Edits to a nanobody designed against the sulfur carrier protein CysO

The nanobody covered a surface of helices and loops on bacterial CysO, where lysines, arginines and glutamates lay beside a small hydrophobic patch and the C-terminal tail. All structures and outcomes were computed rather than measured, with each edit judged from its predicted interface.

Target sequence: MSKIHIPTPLRQYVGKQTAVEVPGTTVGEAMSALVERHPDLRKHLYTEEGKLRAFVNLYVNDEDIRYLQKEATALKEGDNISIVPSIAGGAA

Starting nanobody: DVQLVESGGGLVQAGGSLRLSCAASGFTFSDSDMYWGRQAPGKGREWVSGILASDGTTYYASSVKGRFTISRDNAKNTLYLQMNNLKPEDTALYYCATGQDDDDDPVYNEVYWGQGTQVTVSS

Modelled complex:
């Protein structure tokens, strides 16, 4: 089981929980399990095309998964996933 | 191609109000989620607010919730941020942003930013 930390603006969609424990061996599997348990959360995390919304960033144990294996990033028992509101990228 | 041009910044006394605008071009505005971010001197970029294209759902950072209101006018390709009850800690360069589909990345959209508009709140 991995713990997914829910950012403040989204807690209303998970019963005001600060974190949700989910199964999964990759970040992608863990996120799928999260939105299966809390279907109302899906539209706040993913576009209709199934991509993460630009303000949604994912970290595993404080490392940004963009610099790991993205959704395929492997999880170990007790790992922490953080959903972090931020907008990646530089100034135009 | 994608262009975002912010305006409406300025100097304002604490407790005051400003309305920021973001003129968008080079993409289908009505299909695109839009965001505001800010960067104070010497600090990292902070997400402020977002608005979904699909149903207009809005989001706010806890530091601005109840004081700022994001809105959009799809007919004018313009994003707005109404900032009320401004505080000195709101002083920052404010940017609008959008994510656009990148066919090469199945997980992430490409993020585009404007040049920003300066907001300075004096005590």
């Amino acid at each position: 089981m991995s713990k997914i930390h829910i950012p403040t603006p989204l807690r209303q969609y998970v019963g005001k929980q600060t974190a949700v424990e989910v199964p999964g061996t990759t970040v992608g599997e863990a996120m799928s399990a999260l939105v299966e348990r809390h279907p109302d959360l899906r539209k706040h995390l993913y576009t209709e095309e199934g991509k993460l919304r630009a303000f949604v960033n994912l970290y595993v144990n404080d490392e940004d998964i963009r610099y790991l294996q993205k959704e395929a990033t492997a999880l170990k028992e007790g790992d922490n996933i953080s959903i972090v509101p931020s907008i990646a990228g530089g100034a135009a | 191609d994608v262009q975002l041009v912010e305006s409406g910044g300025g100097l304002v006394q604490a407790g005051g109000s400003l309305r920021l605008s973001c003129a968008a071009s080079g993409f289908t505005f009505s299909d695109s989620d839009m965001y505001w971010g800010r960067q104070a001197p010497g600090k990292g970029r902070e997400w402020v607010s977002g608005i979904l294209a699909s149903d207009g759902t809005t989001y706010y950072a806890s530091s601005v919730k109840g004081r700022f209101t994001i809105s959009r006018d799809n007919a004018k390709n313009t994003l707005y941020l109404q900032m009320n009850n401004l505080k000195p800690e709101d002083t920052a360069l404010y940017y609008c942003a959008t994510g656009q589909d990148d066919d090469d990345d199945p997980v992430y959209n490409e993020v585009y930013w404007g040049q920003g508009t300066q907001v300075t709140v004096s005590s």

Numbering is sequential along each chain rather than by an antibody scheme, and residues belong to the nanobody unless marked as target residues. Each round began from the best design so far, called the parent.

Round 1 made S54→M in CDR2, where serine grazed target E48 and R53. The variant was predicted to bind more tightly and became the parent. Methionine rested against target E48, probably burying surface beyond the reach of serine.

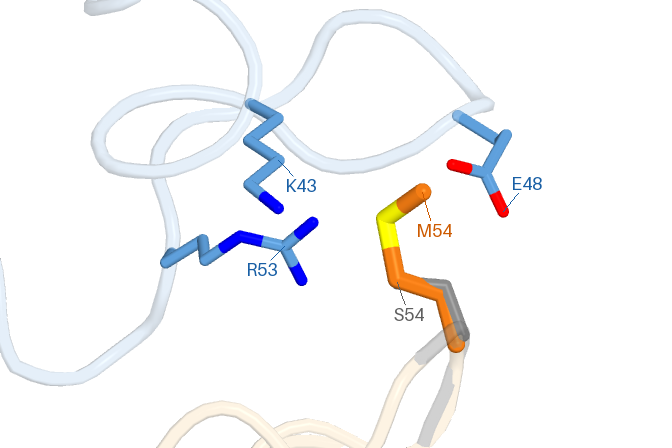
S54→M near target K43, E48 and R53, with the old side chain gray, the new one orange and target residues blue. Here and below, any dashes link polar atoms that lie close in one sampled model; the text follows the consensus of the predictions, so the two can differ.

Round 2 combined Y35→V in CDR1 with T57→L in CDR2. The tyrosine lay against target A54, F55 and I87, while the threonine brushed target K43 and H44. A large predicted loss followed, and the nanobody could not be placed reliably. Removing the ring from the hydrophobic patch was a plausible cause, although neither edit was tested alone.

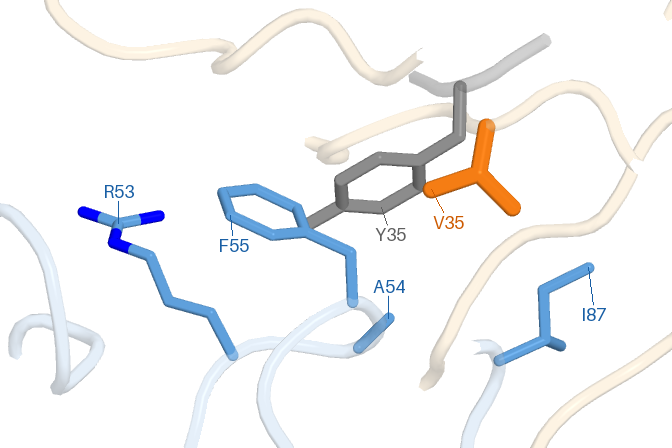
Y35→V near target R53, A54, F55 and I87.

Round 3 tried V107→R in CDR3. Valine touched target L52 and E71 and shared a backbone hydrogen bond with the former. The variant was predicted to bind much more weakly. Arginine formed a salt bridge with target E71, but D102 and D105 lost their backbone hydrogen bonds to target K51, suggesting that the new pair disturbed the loop's fit.

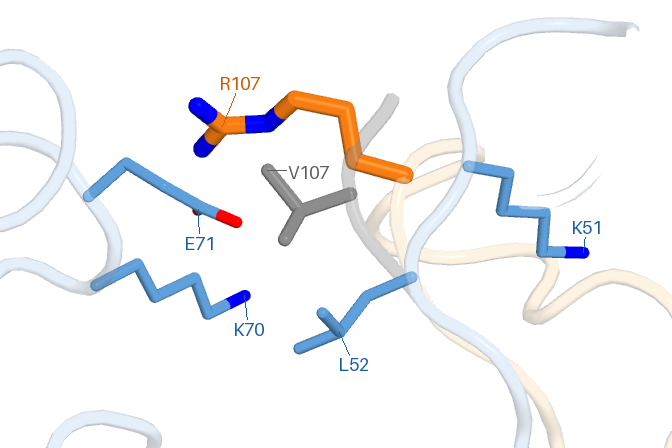
V107→R near target K51, L52, K70 and E71.

Round 4 paired Q100→L with E110→R, at CDR3 positions lacking persistent target contacts. The result was a predicted gain, and both edits were carried forward. Leucine still had no steady partner and arginine only skimmed target A91, while D101 gained packing against target K51 and Y35 lost it against target I87. These contacts did not clearly explain the gain.

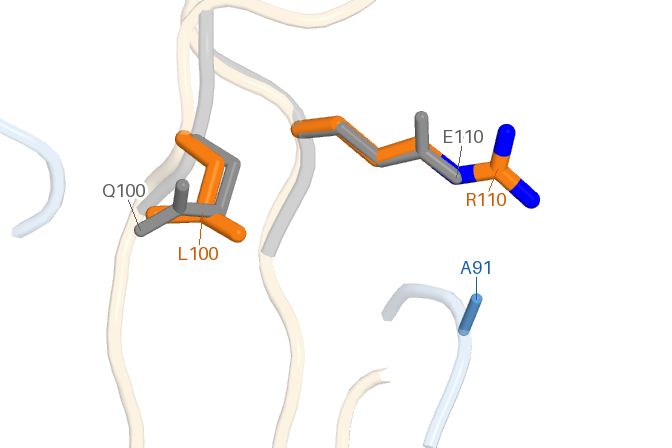
Q100→L and E110→R, shown with target A91.

Round 5 introduced G99→E in CDR3, where glycine scarcely reached target A54. Predicted binding weakened sharply. Glutamate lay against target R53 and A54 and hydrogen-bonded to the latter's backbone, but Y59 lost contact with target L10, as did V111 and Y112 with target A91. In this parent, accommodating the side chain may have cost more than it returned.

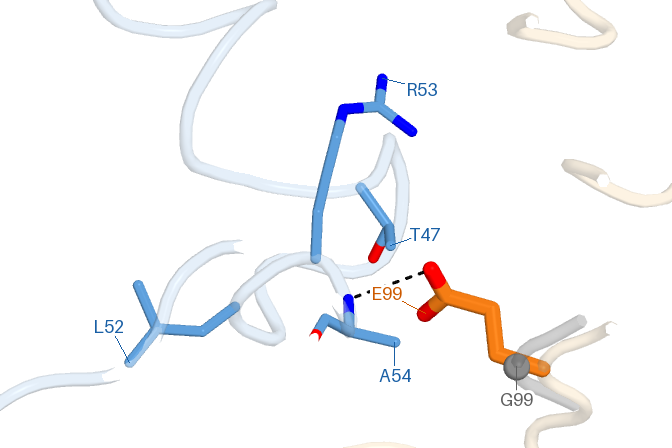
G99→E near target T47, L52, R53 and A54.

Round 6 made D55→I in CDR2, replacing the salt-bridge partner of target K43. The predicted loss was large. Isoleucine settled against target K43 and H44, but nonpolar contact apparently could not replace the charge pair.

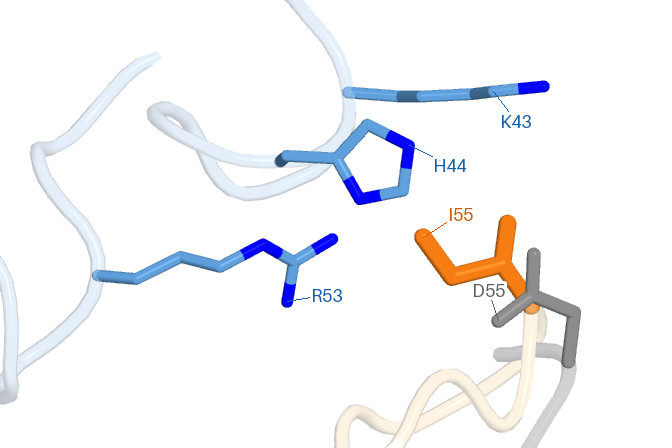
D55→I near target K43, H44 and R53.

Round 7 combined Y108→F and N109→D in CDR3. The tyrosine contacted target L52, I65 and R66, and both residues hydrogen-bonded to target K51, the tyrosine through its backbone. The variant was predicted to bind far more weakly, with no dependable binding geometry. The missing hydroxyl, the added charge or both could have been responsible.

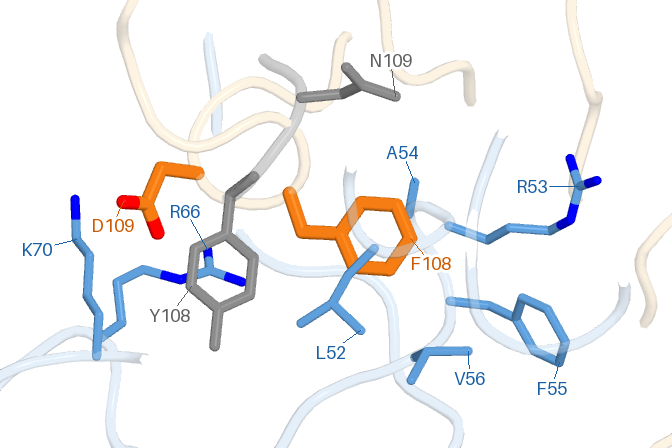
Y108→F and N109→D laid onto the parent's pose, near target L52, R53, R66 and K70.

Round 8 tested D103→P, at a CDR3 aspartate salt-bridged to target K51. Predicted binding weakened. Proline made only glancing contact with that lysine, and D101 stopped packing against it. Losing the charge probably mattered, and proline may also have constrained the loop.

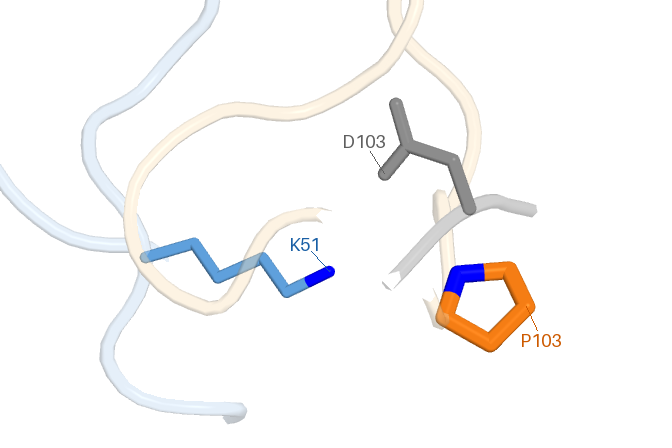
D103→P near target K51.

Round 9 made D33→Q in CDR1, where aspartate formed a salt bridge with target R53. This brought a large predicted loss. Glutamine still touched and hydrogen-bonded to the arginine, suggesting that a neutral partner was insufficient there.

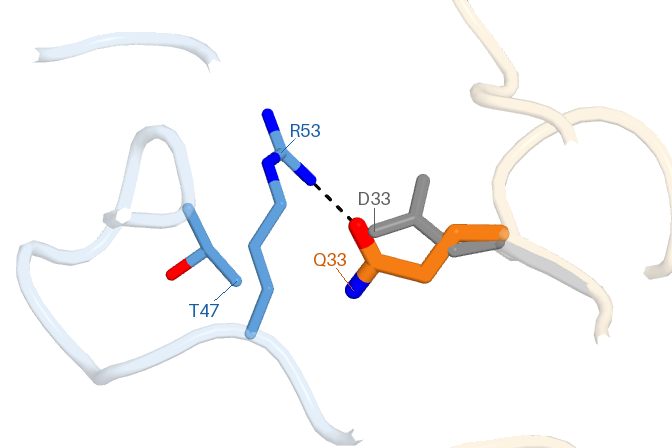
D33→Q near target T47 and R53.

Round 10 combined M54→S, G99→E and V107→Y. Methionine rested on target E48, glycine grazed target A54, and valine contacted target L52, K70 and E71. The variant was predicted to bind more tightly and became the parent. S54 now only brushed target E48, E99 hydrogen-bonded to the backbone of target A54, and Y107 lay against target K70 and E71 while retaining the backbone bond to target L52. The nanobody shifted, bringing Y35 onto target I87, W47 onto target A54 and T57 into a hydrogen bond with target K43. The new arrangement may have accommodated the glutamate that was costly alone, but no single edit could be credited.

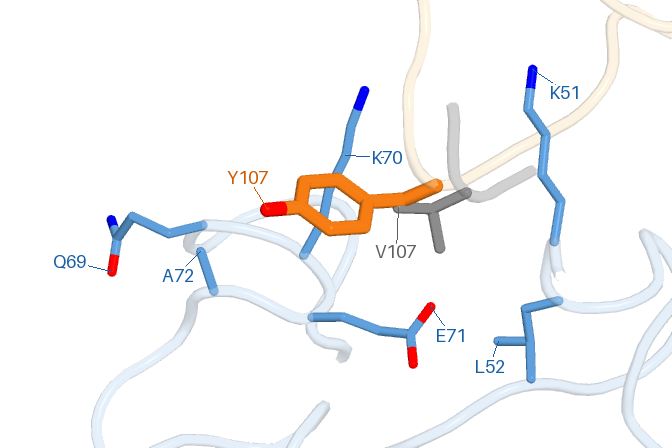
V107→Y near target L52, K70 and E71.

Round 11 paired S54→D with Y108→I. Serine lay at the edge of target E48, and tyrosine contacted target L52, R66 and K70. Much weaker binding was predicted. Aspartate put a negative charge beside target E48, and isoleucine no longer packed against target L52, so repulsion and lost packing may both have contributed.

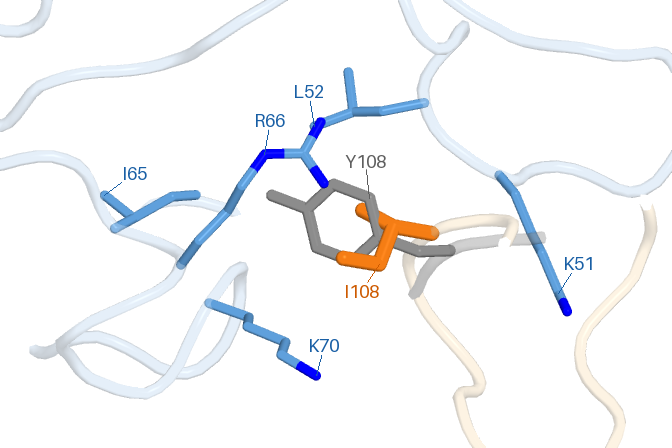
Y108→I near target L52, R66 and K70.

Round 12 made Y107→L, replacing the ring that lay against target K70 and E71. The outcome was a large predicted loss. Leucine kept the backbone bond and contacted target L52, I65 and K70, but the nanobody moved, undoing the contacts W47 and T57 had gained in round 10. This suggested that the tyrosine helped maintain the parent's orientation.

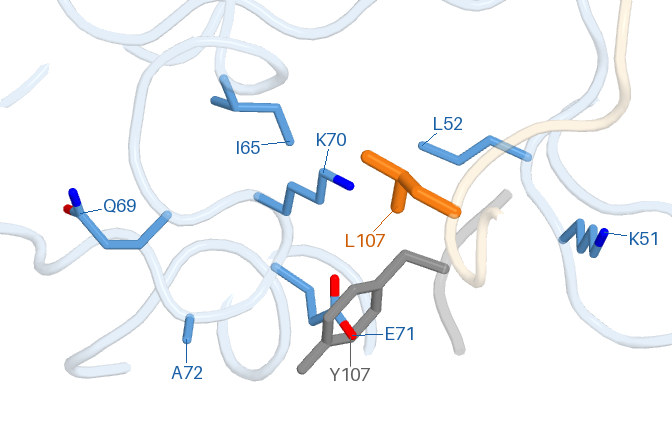
Y107→L near target L52, I65, K70 and E71.

Round 13 combined T58→P in CDR2 with Y108→W and N109→D. Threonine skimmed target A88 through G90, tyrosine contacted target L52, R66 and K70, and asparagine brushed target T47, E49 and K51. Predicted binding fell steeply, and no trustworthy placement emerged. Backbone restriction, extra bulk and added charge were all possible causes.

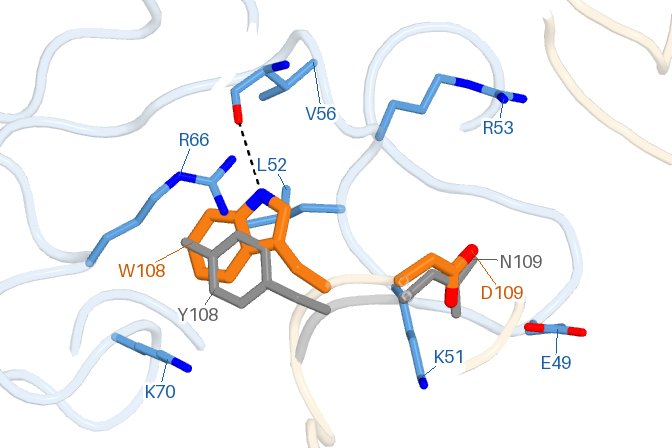
Y108→W and N109→D near target E49, K51, L52, R66 and K70.

Round 14 made D102→Y and Y108→F in CDR3. The aspartate's backbone hydrogen-bonded to target K51, and the tyrosine rested on target L52, R66 and K70. The variant was predicted to bind more weakly. Both replacements preserved these contacts, which left the loss unexplained.

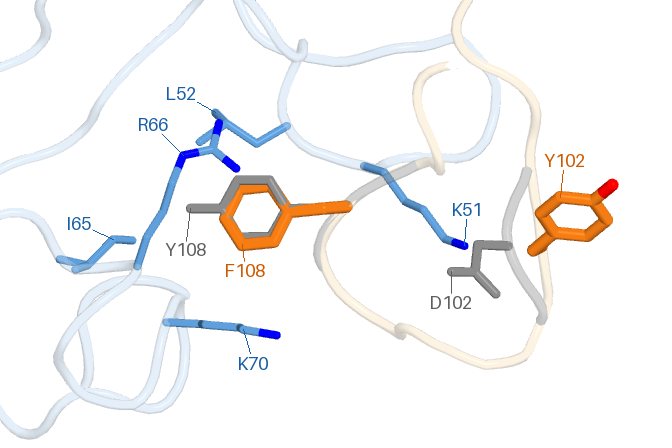
D102→Y and Y108→F near target K51, L52, R66 and K70.

Round 15 tried S54→N, at the serine that grazed target E48. Predicted binding was essentially unchanged, and the parent was retained. Asparagine hydrogen-bonded to the glutamate, perhaps merely replacing bonds to water.

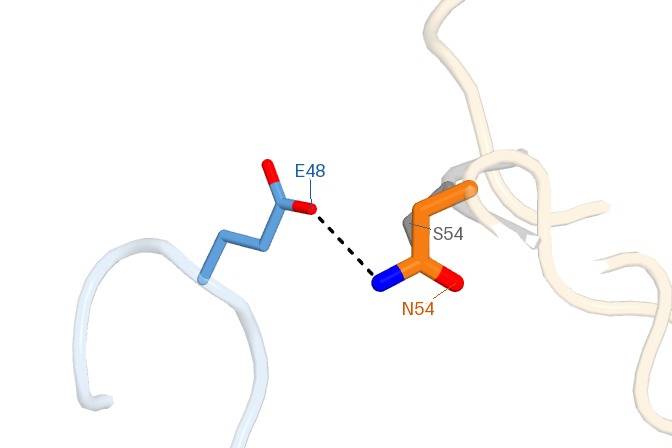
S54→N near target E48.

Round 16 paired E99→T with Y107→F. Glutamate hydrogen-bonded to the backbone of target A54, while tyrosine lay against target K70 and E71. A large predicted loss resulted. Threonine touched target A54 without that bond, and phenylalanine kept its backbone bond and contact with target E71 but left target K70. The nanobody moved much as in round 12, suggesting that the carboxylate, the hydroxyl or both had supported its orientation.

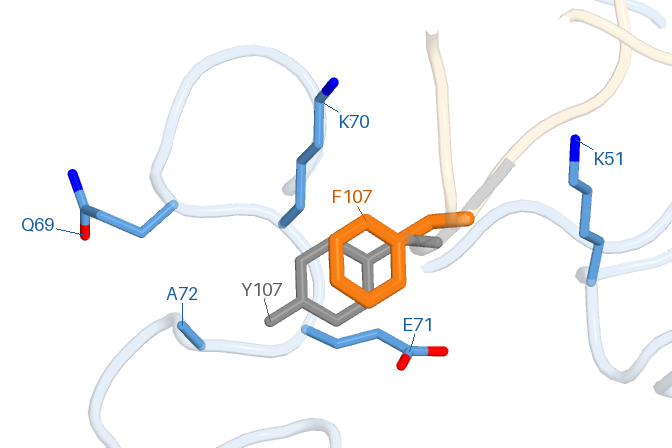
Y107→F near target Q69, K70 and E71.

Round 17 combined D33→E and S54→G, changing the salt-bridge partner of target R53 and the serine beside target E48. The variant was predicted to bind much more weakly. Glutamate kept the bridge, glycine made no lasting contact, and Y59 lost its packing against target I87 and A88. The longer acid or a more flexible CDR2 may have altered the fit.

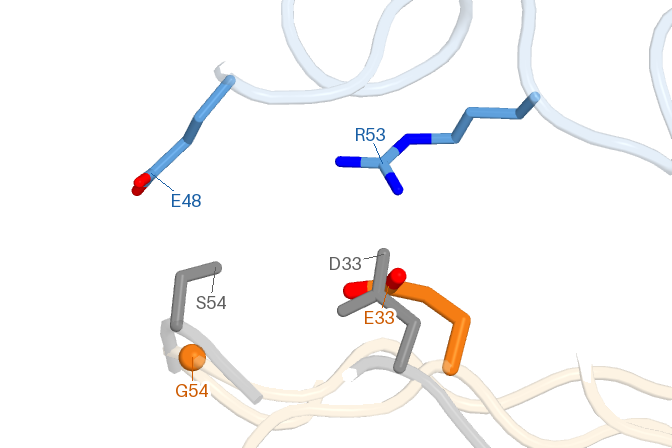
D33→E and S54→G near target E48 and R53.

The best design overall came from round 10. It differed from the start by G99→E, Q100→L, V107→Y and E110→R, and was predicted to bind far more tightly, with a confidently modelled interface.

Final nanobody: DVQLVESGGGLVQAGGSLRLSCAASGFTFSDSDMYWGRQAPGKGREWVSGILASDGTTYYASSVKGRFTISRDNAKNTLYLQMNNLKPEDTALYYCATELDDDDDPYYNRVYWGQGTQVTVSS

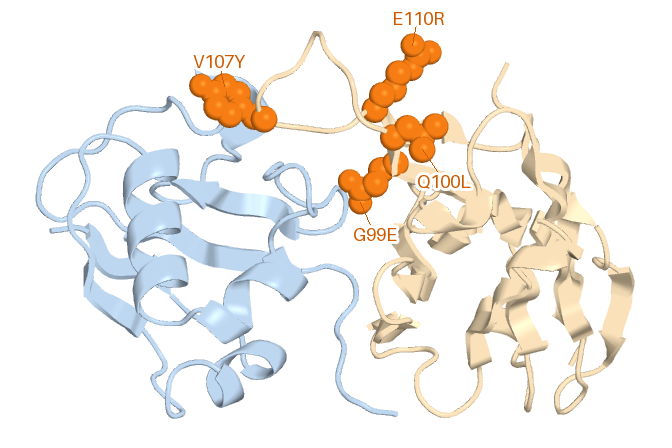
The final complex, with CysO pale blue, the nanobody pale orange and side chains that differ from the start as orange spheres.

The predictions favored acidic side chains opposite the target's basic ones: D33 at target R53, D55 at target K43, D101 and D103 near target K51, and D105 at target K70. Single edits supported this at positions 33, 55 and 103. Aromatic Y35, W47 and Y59 covered the patch around target F55, while the CDR3 backbone bonded to target K51 and L52. In the final orientation, the predictions favored tyrosine at 107, accompanied by glutamate at 99. Tyrosine also appeared preferable at 108, although it was never edited alone. Position 54 accepted serine, methionine or asparagine.

The predictions argued against neutralizing the paired aspartates, placing arginine or leucine at 107 and, less certainly, shrinking Y35 or setting an acid beside target E48. They also disfavored edits that bought a new local contact at the expense of the established backbone bonds to target K51.